# A nanobody against a Phycisphaerales anti-sigma factor antagonist

The target, an anti-sigma factor antagonist from Phycisphaerales (possibly one domain of it): MQMQVIDRPDGLTQIKLIGSLDIGGTGEIDMKFQGAVTSAREHAIVDMTEVDFISSLGMRIFVESAKALKRTDHKLILVGCNANVKTALNHARLEQLMELVDSEEDAMAVLA

The starting nanobody: QVQLVESGGGSVQAGGSLRLSCAASGYTLGRYVMAWFRQAPGKGDERVAVISISKGKTNYADSVKGRFTISQDNAKNTVYLQMNSLKPEDTALYYCASYSFSGSILETVNWGQGTQVTVSS

Predicted structure:
């Protein structure tokens, strides 16, 4: 699992995840992801287009980050989840805590 | 290349209204998001309103929700910000931004020069 922080010209937090959010992959990025998302005090966009799989542990990281962001009225937005990942997130009812969108254009439309 | 020109700023008393315009030229077929930002003296930039041009979806900052309305006129390549019930704290330089995408990826953000809004008590 790789994590990249993407520079944005508008100051929003953007993170790209590459690989599998299984137990091992989640453990590799857990602290780095939480730090990048919560320290910015800003909406967070997570590019999921190259994420193959998500475990319950991977989902917990997103739940914790979404709750932390909500305390400062900020959103967690997951962009481009594949069908399997989206199904897993919807089964866990995580669409109630975070925004699942298909593109960055859609991500921008839900931000204000 | 997208060029943005804001207009409609000025001075108004508290409770008044203004309508800002952001005219875009050099627009190409594709997906765009337009946003209004403001910068008050001594404060950082605040994104106050957003519109997806292709989908018509809008969103607002809590500080302006219910008072400001963003809209578009695609025939004129123009986005508007209707500002009602203005307060002194709305005093700021207002500027628009255009988000251009290549596929699903943000390619560029283009900024306008801004138009000053001053609200006196």
């Amino acid at each position: 699992m790789q994590m990249q922080v993407i520079d944005r010209p508008d100051g929003l937090t953007q993170i790209k995840l590459i690989g599998s959010l299984d137990i091992g992959g989640t453990g590799e990025i857990d602290m780095k992801f939480q730090g990048a998302v919560t320290s910015a005090r800003e909406h967070a966009i997570v590019d999921m287009t190259e994420v193959d799989f998500i475990s319950s542990l991977g989902m917990r990281i997103f739940v914790e980050s979404a709750k932390a962001l909500k305390r400062t009225d900020h959103k967690l937005i997951l962009v481009g989840c594949n069908a399997n990942v989206k199904t897993a997130l919807n089964h866990a009812r995580l669409e109630q805590l975070m925004e699942l969108v298909d593109s960055e254009e859609d991500a921008m439309a839900v931000l204000a | 290349q997208v060029q943005l020109v804001e207009s409609g700023g000025g001075s108004v008393q508290a409770g008044g209204s203004l309508r800002l315009s952001c005219a875009a030229s050099g627009y190409t077929l594709g997906r765009y998001v337009m946003a209004w930002f403001r910068q008050a003296p001594g404060k950082g930039d605040e994104r106050v309103a957003v519109i997806s041009i292709s989908k018509g979806k809008t969103n607002y900052a809590d500080s302006v929700k219910g008072r400001f309305t963003i809209s578009q006129d695609n025939a004129k390549n123009t986005v508007y910000l209707q500002m009602n019930s203005l307060k002194p704290e709305d005093t700021a330089l207002y500027y628009c931004a255009s988000y251009s995408f290549s596929g699903s990826i943000l390619e560029t953000v283009n900024w306008g020069q801004g138009t000053q809004v001053t609200v006196s008590s």

The site centred on the target's last helix, whose acidic start (E104, E105, D106) led through M108, A109 and V110 to L111 and A112 at the chain's end. Beside it lay a loop carrying P9 and D10, and several strands. Both chains are numbered sequentially, with no antibody numbering scheme.

All structures and binding outcomes here were computed, and none was measured. Each mutant was a variant of the nanobody, compared with the baseline, the best design up to that point.

## CDR1 and CDR2 along the helix

V50M lengthened a CDR2 valine that rested against the target's A109 and A112. Predicted affinity fell sharply, and the mutant found no reliable pose. There was probably too little room for methionine so close to the helix.

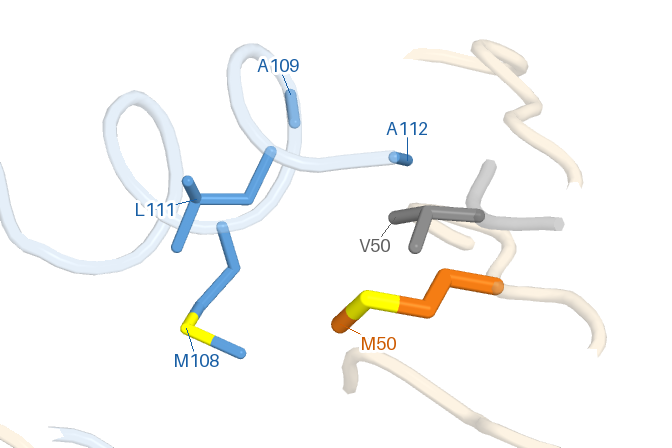
V50M beside the target's M108, A109, L111 and A112, with the old side chain gray, the new one orange and target residues blue. In every panel, a dashed line is a polar contact in that particular model; the text goes by what most predictions agree on, which may be fewer bonds.

In CDR1, Y32N replaced a tyrosine that only grazed the target's E105. Computed binding stayed about level. The asparagine made no lasting contact, although the binder's V50 picked up the target's L111. The ring had apparently contributed little.

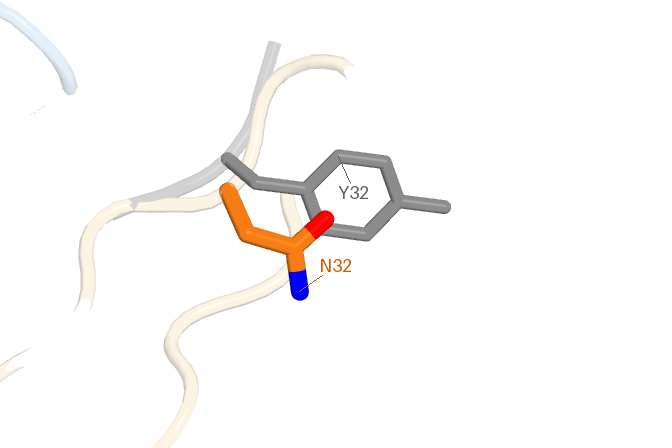
Y32N, with no target residue close enough to be drawn.

S54R swapped out a CDR2 serine that hydrogen-bonded to the target's E105. Predicted affinity hardly moved. Arginine can pair with glutamate, but this one merely brushed E105, and losing the serine's bond seemed to cost little.

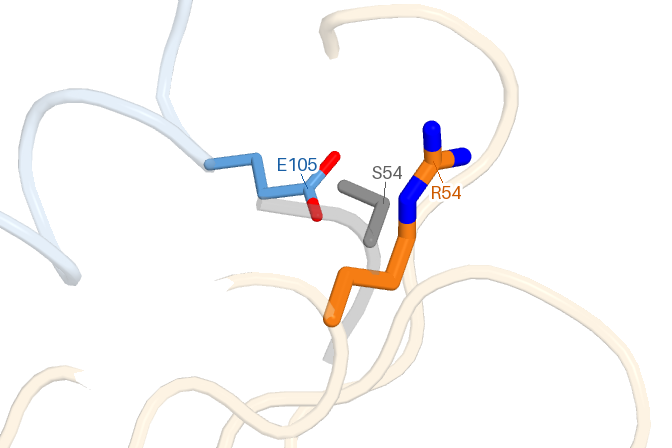
S54R next to the target's E105.

N59E altered a CDR2 asparagine that hydrogen-bonded to the backbone of the target's A109 and V110 and lay against V110 and A112. The mutant was expected to be a far weaker binder, with no dependable pose. Backbone carbonyls at the end of a helix favor hydrogen-bond donors, and a charged glutamate has no hydrogen to give.

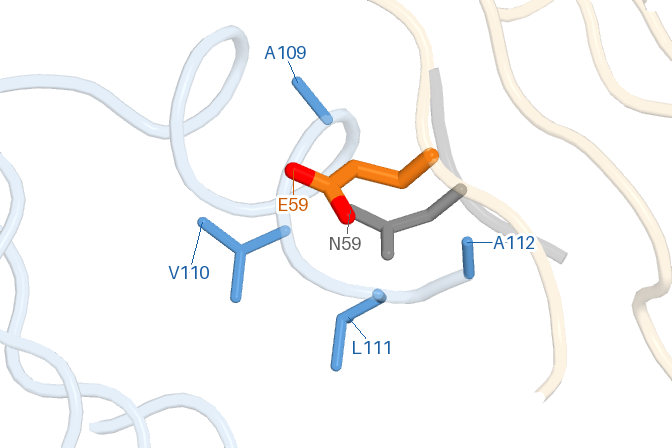
N59E by the target's A109, V110, L111 and A112.

N59Y put an aromatic ring in place of the same backbone-binding asparagine. Computed binding went down steeply, and no convincing complex formed. Tyrosine can donate a hydrogen bond, but its bulk and reach likely kept it from standing in for the compact amide.

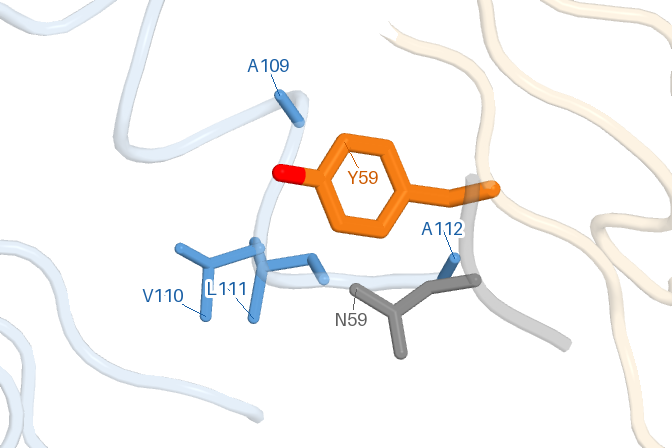
N59Y and the target's residues A109 to A112.

S52R enlarged a CDR2 serine in faint contact with the target's E105 and A109. The result was a large fall in predicted affinity and an uncertain pose. Despite the acids nearby, arginine probably could not fit between loop and helix.

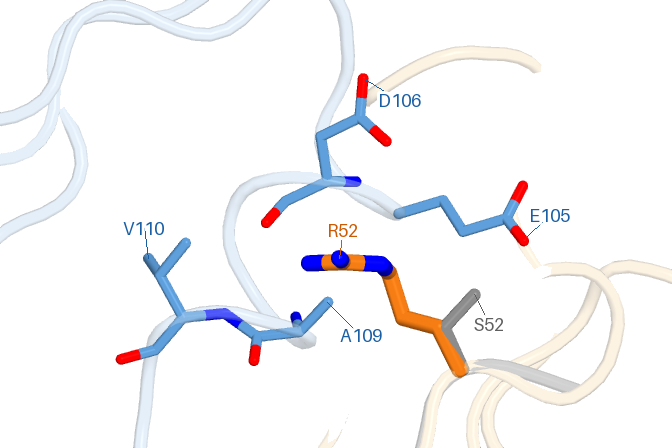
S52R laid onto the baseline's pose, with the target's E105, D106, A109 and V110.

K57R kept the charge of a CDR2 lysine that just reached the target's A109. The mutant was expected to bind about as well as the baseline, which remained the starting design. Arginine settled against A109, but that small patch seemed to add little.

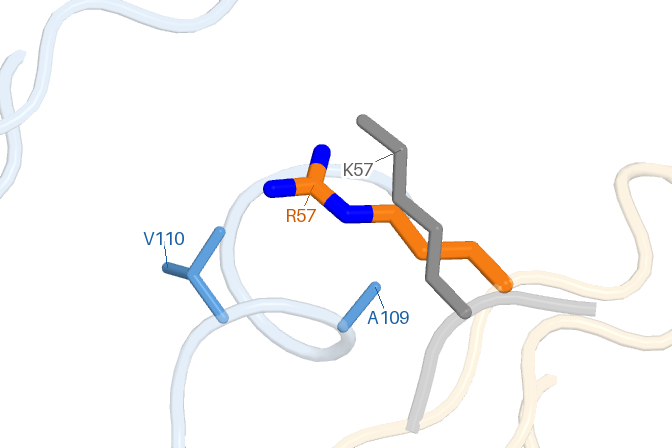
K57R near the target's A109 and V110.

## The two ends of the helix

L106H changed a CDR3 leucine whose backbone hydrogen-bonded to the target's E104. Predicted affinity rose, and this mutant became the baseline. Histidine kept that bond, added another to E104 and packed against it, so a polar ring plausibly suited the acid better than leucine.

The framework may have helped too: the binder's F37 met the target's D10, and R47 bonded to the backbone of D10 and A112. Meanwhile the binder's V50 lost the target's A112, and its V109 lost P9.

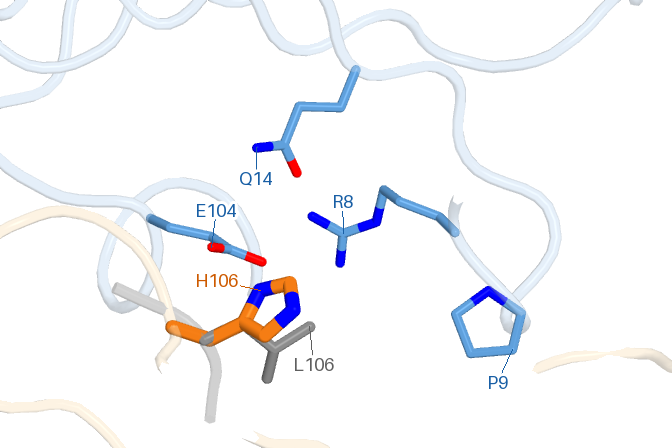
L106H among the target's R8, P9, Q14 and E104.

R31Q neutralized a CDR1 arginine that lay against the target's E105 and formed a salt bridge with it. Computed binding went down. Glutamine scarcely reached E105, and the binder's S104 came off the target's S103. A new bond from the binder's H106 to the target's R8 apparently could not replace the charge pair.

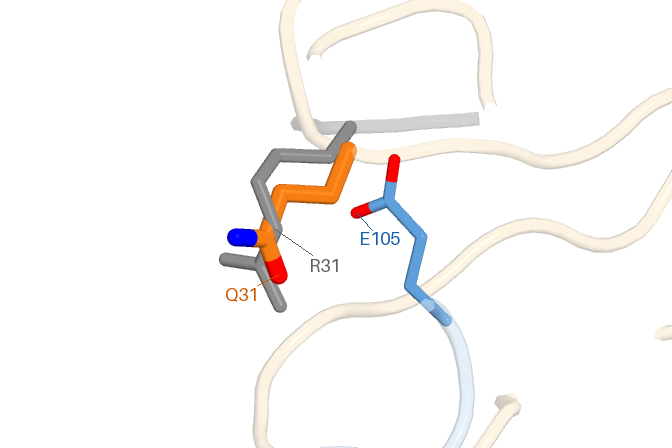
R31Q facing the target's E105.

N59D returned to the asparagine bonded to the target's A109 and V110 backbone, which now also packed against A109, L111 and A112. Predicted affinity fell a long way, leaving no trustworthy pose. Aspartate has nearly the same shape, so the likely cause was trading a donor for a negative charge.

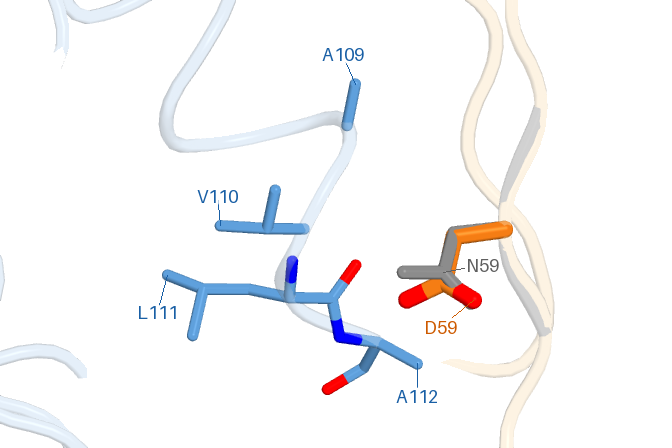
N59D laid onto the baseline's pose, with the target's A109 to A112.

F101Y added a hydroxyl to a CDR3 ring lying on the target's E104 and E105. Computed binding was essentially unchanged. Tyrosine kept the packing and hydrogen-bonded to E104, but the binder's H106 lost its backbone bond to that residue and S104 left the target's S103. The gains and losses may have cancelled.

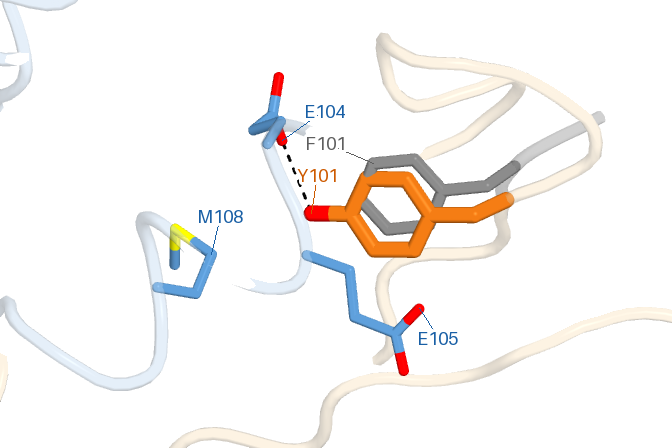
F101Y with the target's E104, E105 and M108.

## The D10 loop and the neighboring strands

V50N and Y99F came together. The binder's V50 now touched the target's M108, while Y99 in CDR3 packed on M108 and D10 and hydrogen-bonded to D10. The double mutant was expected to be a weaker binder.

N50 and N59 both bonded to the target's M108 backbone, and F99 added P9 to its packing but lost the D10 bond. The binder's R47 also let go of the target's D10, L12 and A112. A looser hold on the loop could explain the drop, though neither mutation was tested alone.

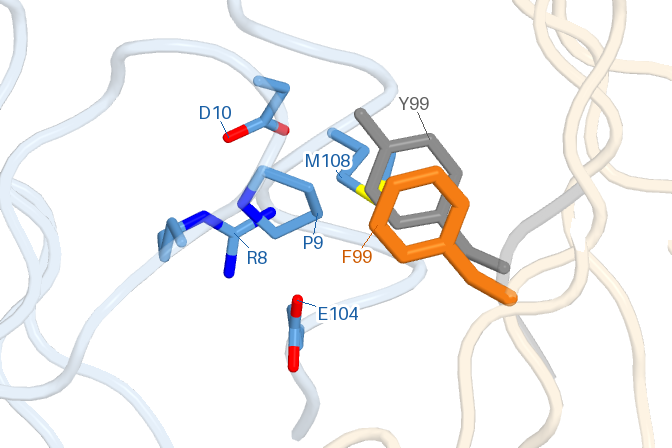
Y99F beside the target's R8, P9, D10, E104 and M108.

V109L extended a CDR3 valine that no longer had a consistent contact with the target. Computed binding went up, making this the new baseline. Leucine reached the target's P9 and D10, although the binder's R47 stopped packing on A112. One extra carbon seemed enough to close the gap to the loop.

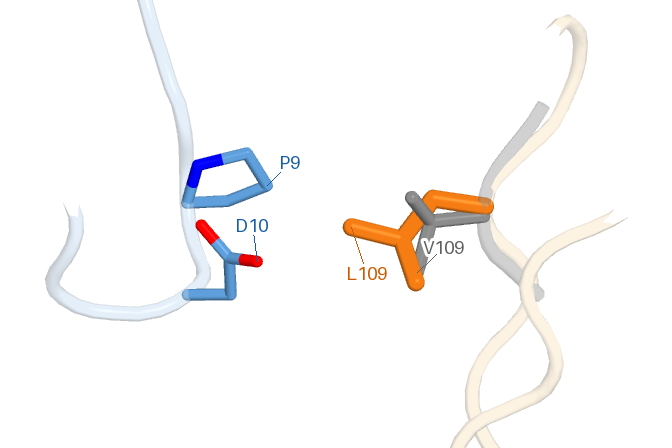
L109 from the V109L mutation, with the target's P9 and D10.

I105F changed a CDR3 isoleucine that sat on the target's strand residues D47 and V79. The mutant was expected to be a stronger binder and was carried forward. Phenylalanine kept both contacts and spread onto the target's Q14, I45 and E104, probably filling a surface that isoleucine only partly covered. The binder's R47 regained the target's A112, while S104 lost a bond to the D102 backbone.

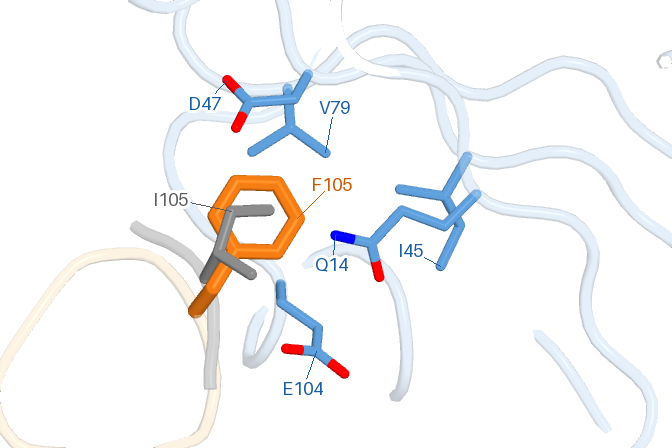
I105F against the target's Q14, I45, D47, V79 and E104.

L29F replaced a CDR1 leucine that stayed clear of the target. Predicted affinity held about steady, as might be expected when the new ring made no stable contact either. Elsewhere, the binder's R31 packed on the target's E105, and R47 lost its bond to the A112 backbone.

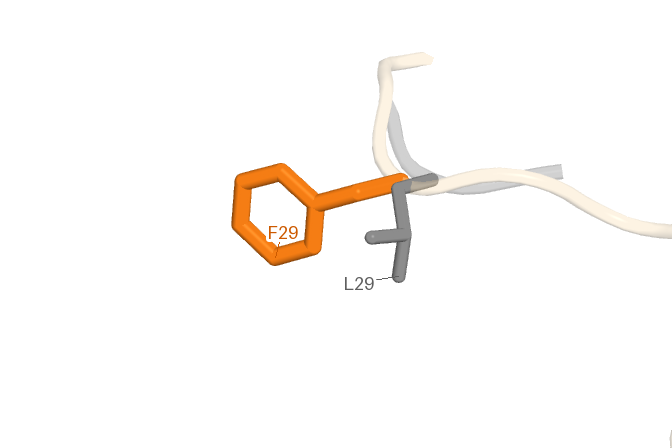
L29F, with no target residue within drawing range.

L109Y enlarged the binder's leucine that lay on the target's P9 and D10. Predicted affinity fell. Tyrosine touched the same pair and the binder's R31 gained packing on E105, but framework residues R47 and W111 both lost contacts with the target's D10. The larger ring may have nudged the loop away from them.

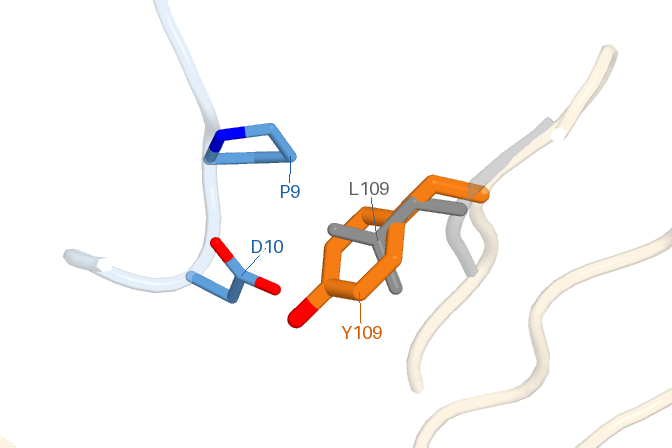
L109Y at the target's P9 and D10.

S104I and E107D were made together in CDR3. The serine shared a backbone-to-backbone hydrogen bond with the target's E104, and the glutamate had no persistent target contact. Computed binding went up, and the pair joined the baseline.

Isoleucine kept the backbone bond and packed against the target's T49 and S103, while D107 stayed off the target. The binder's K57 left the target's A109, and its D62 no longer sat near the target's like-charged D73. Added packing or reduced repulsion might explain the gain, but neither mutation was isolated.

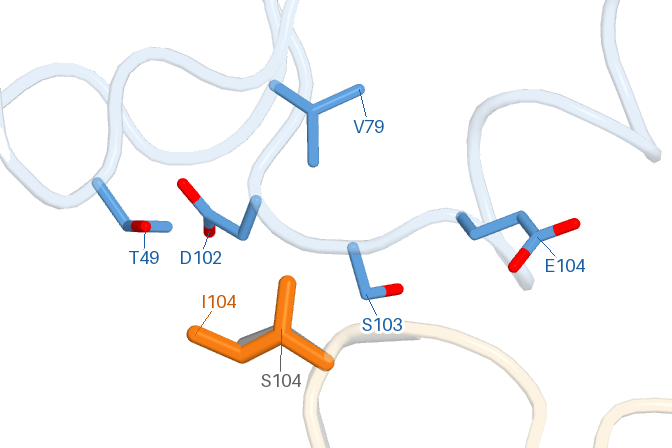
S104I among the target's T49, V79, D102, S103 and E104.

## The whole interface

That mutant was the best design overall. It carried S104I, I105F, L106H, E107D and V109L, all in CDR3, and was expected to be a far stronger binder than the start, with a confidently modelled interface.

Its sequence: QVQLVESGGGSVQAGGSLRLSCAASGYTLGRYVMAWFRQAPGKGDERVAVISISKGKTNYADSVKGRFTISQDNAKNTVYLQMNSLKPEDTALYYCASYSFSGIFHDTLNWGQGTQVTVSS

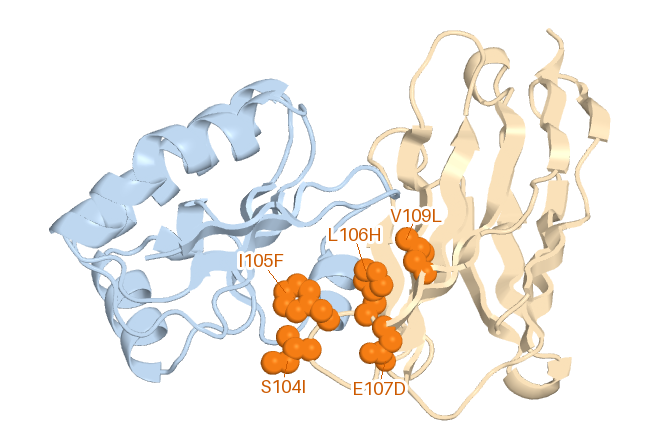
The final complex, with the target pale blue, the binder pale orange and side chains that differ from the start as orange spheres.

The predictions favored a compact CDR2 against the target's helix: valine at binder position 50, serine at 52, and asparagine at 59 to bond with the backbone. At the helix's acidic start, they favored R31 paired with the target's E105, histidine at 106 bonded to E104, and either phenylalanine or tyrosine at 101.

Beside the helix, they favored hydrophobic side chains of the right size: phenylalanine at binder position 105 over the strands, leucine at 109 on the target's P9 and D10 and, less certainly, isoleucine at 104. The binder's Y99, F37, R47 and W111 also held the D10 loop, though none was varied alone.

The changes to avoid, by these predictions, were long side chains at binder positions 50 and 52, an acid or a bulky ring at 59, loss of the charge at 31, and tyrosine at 109.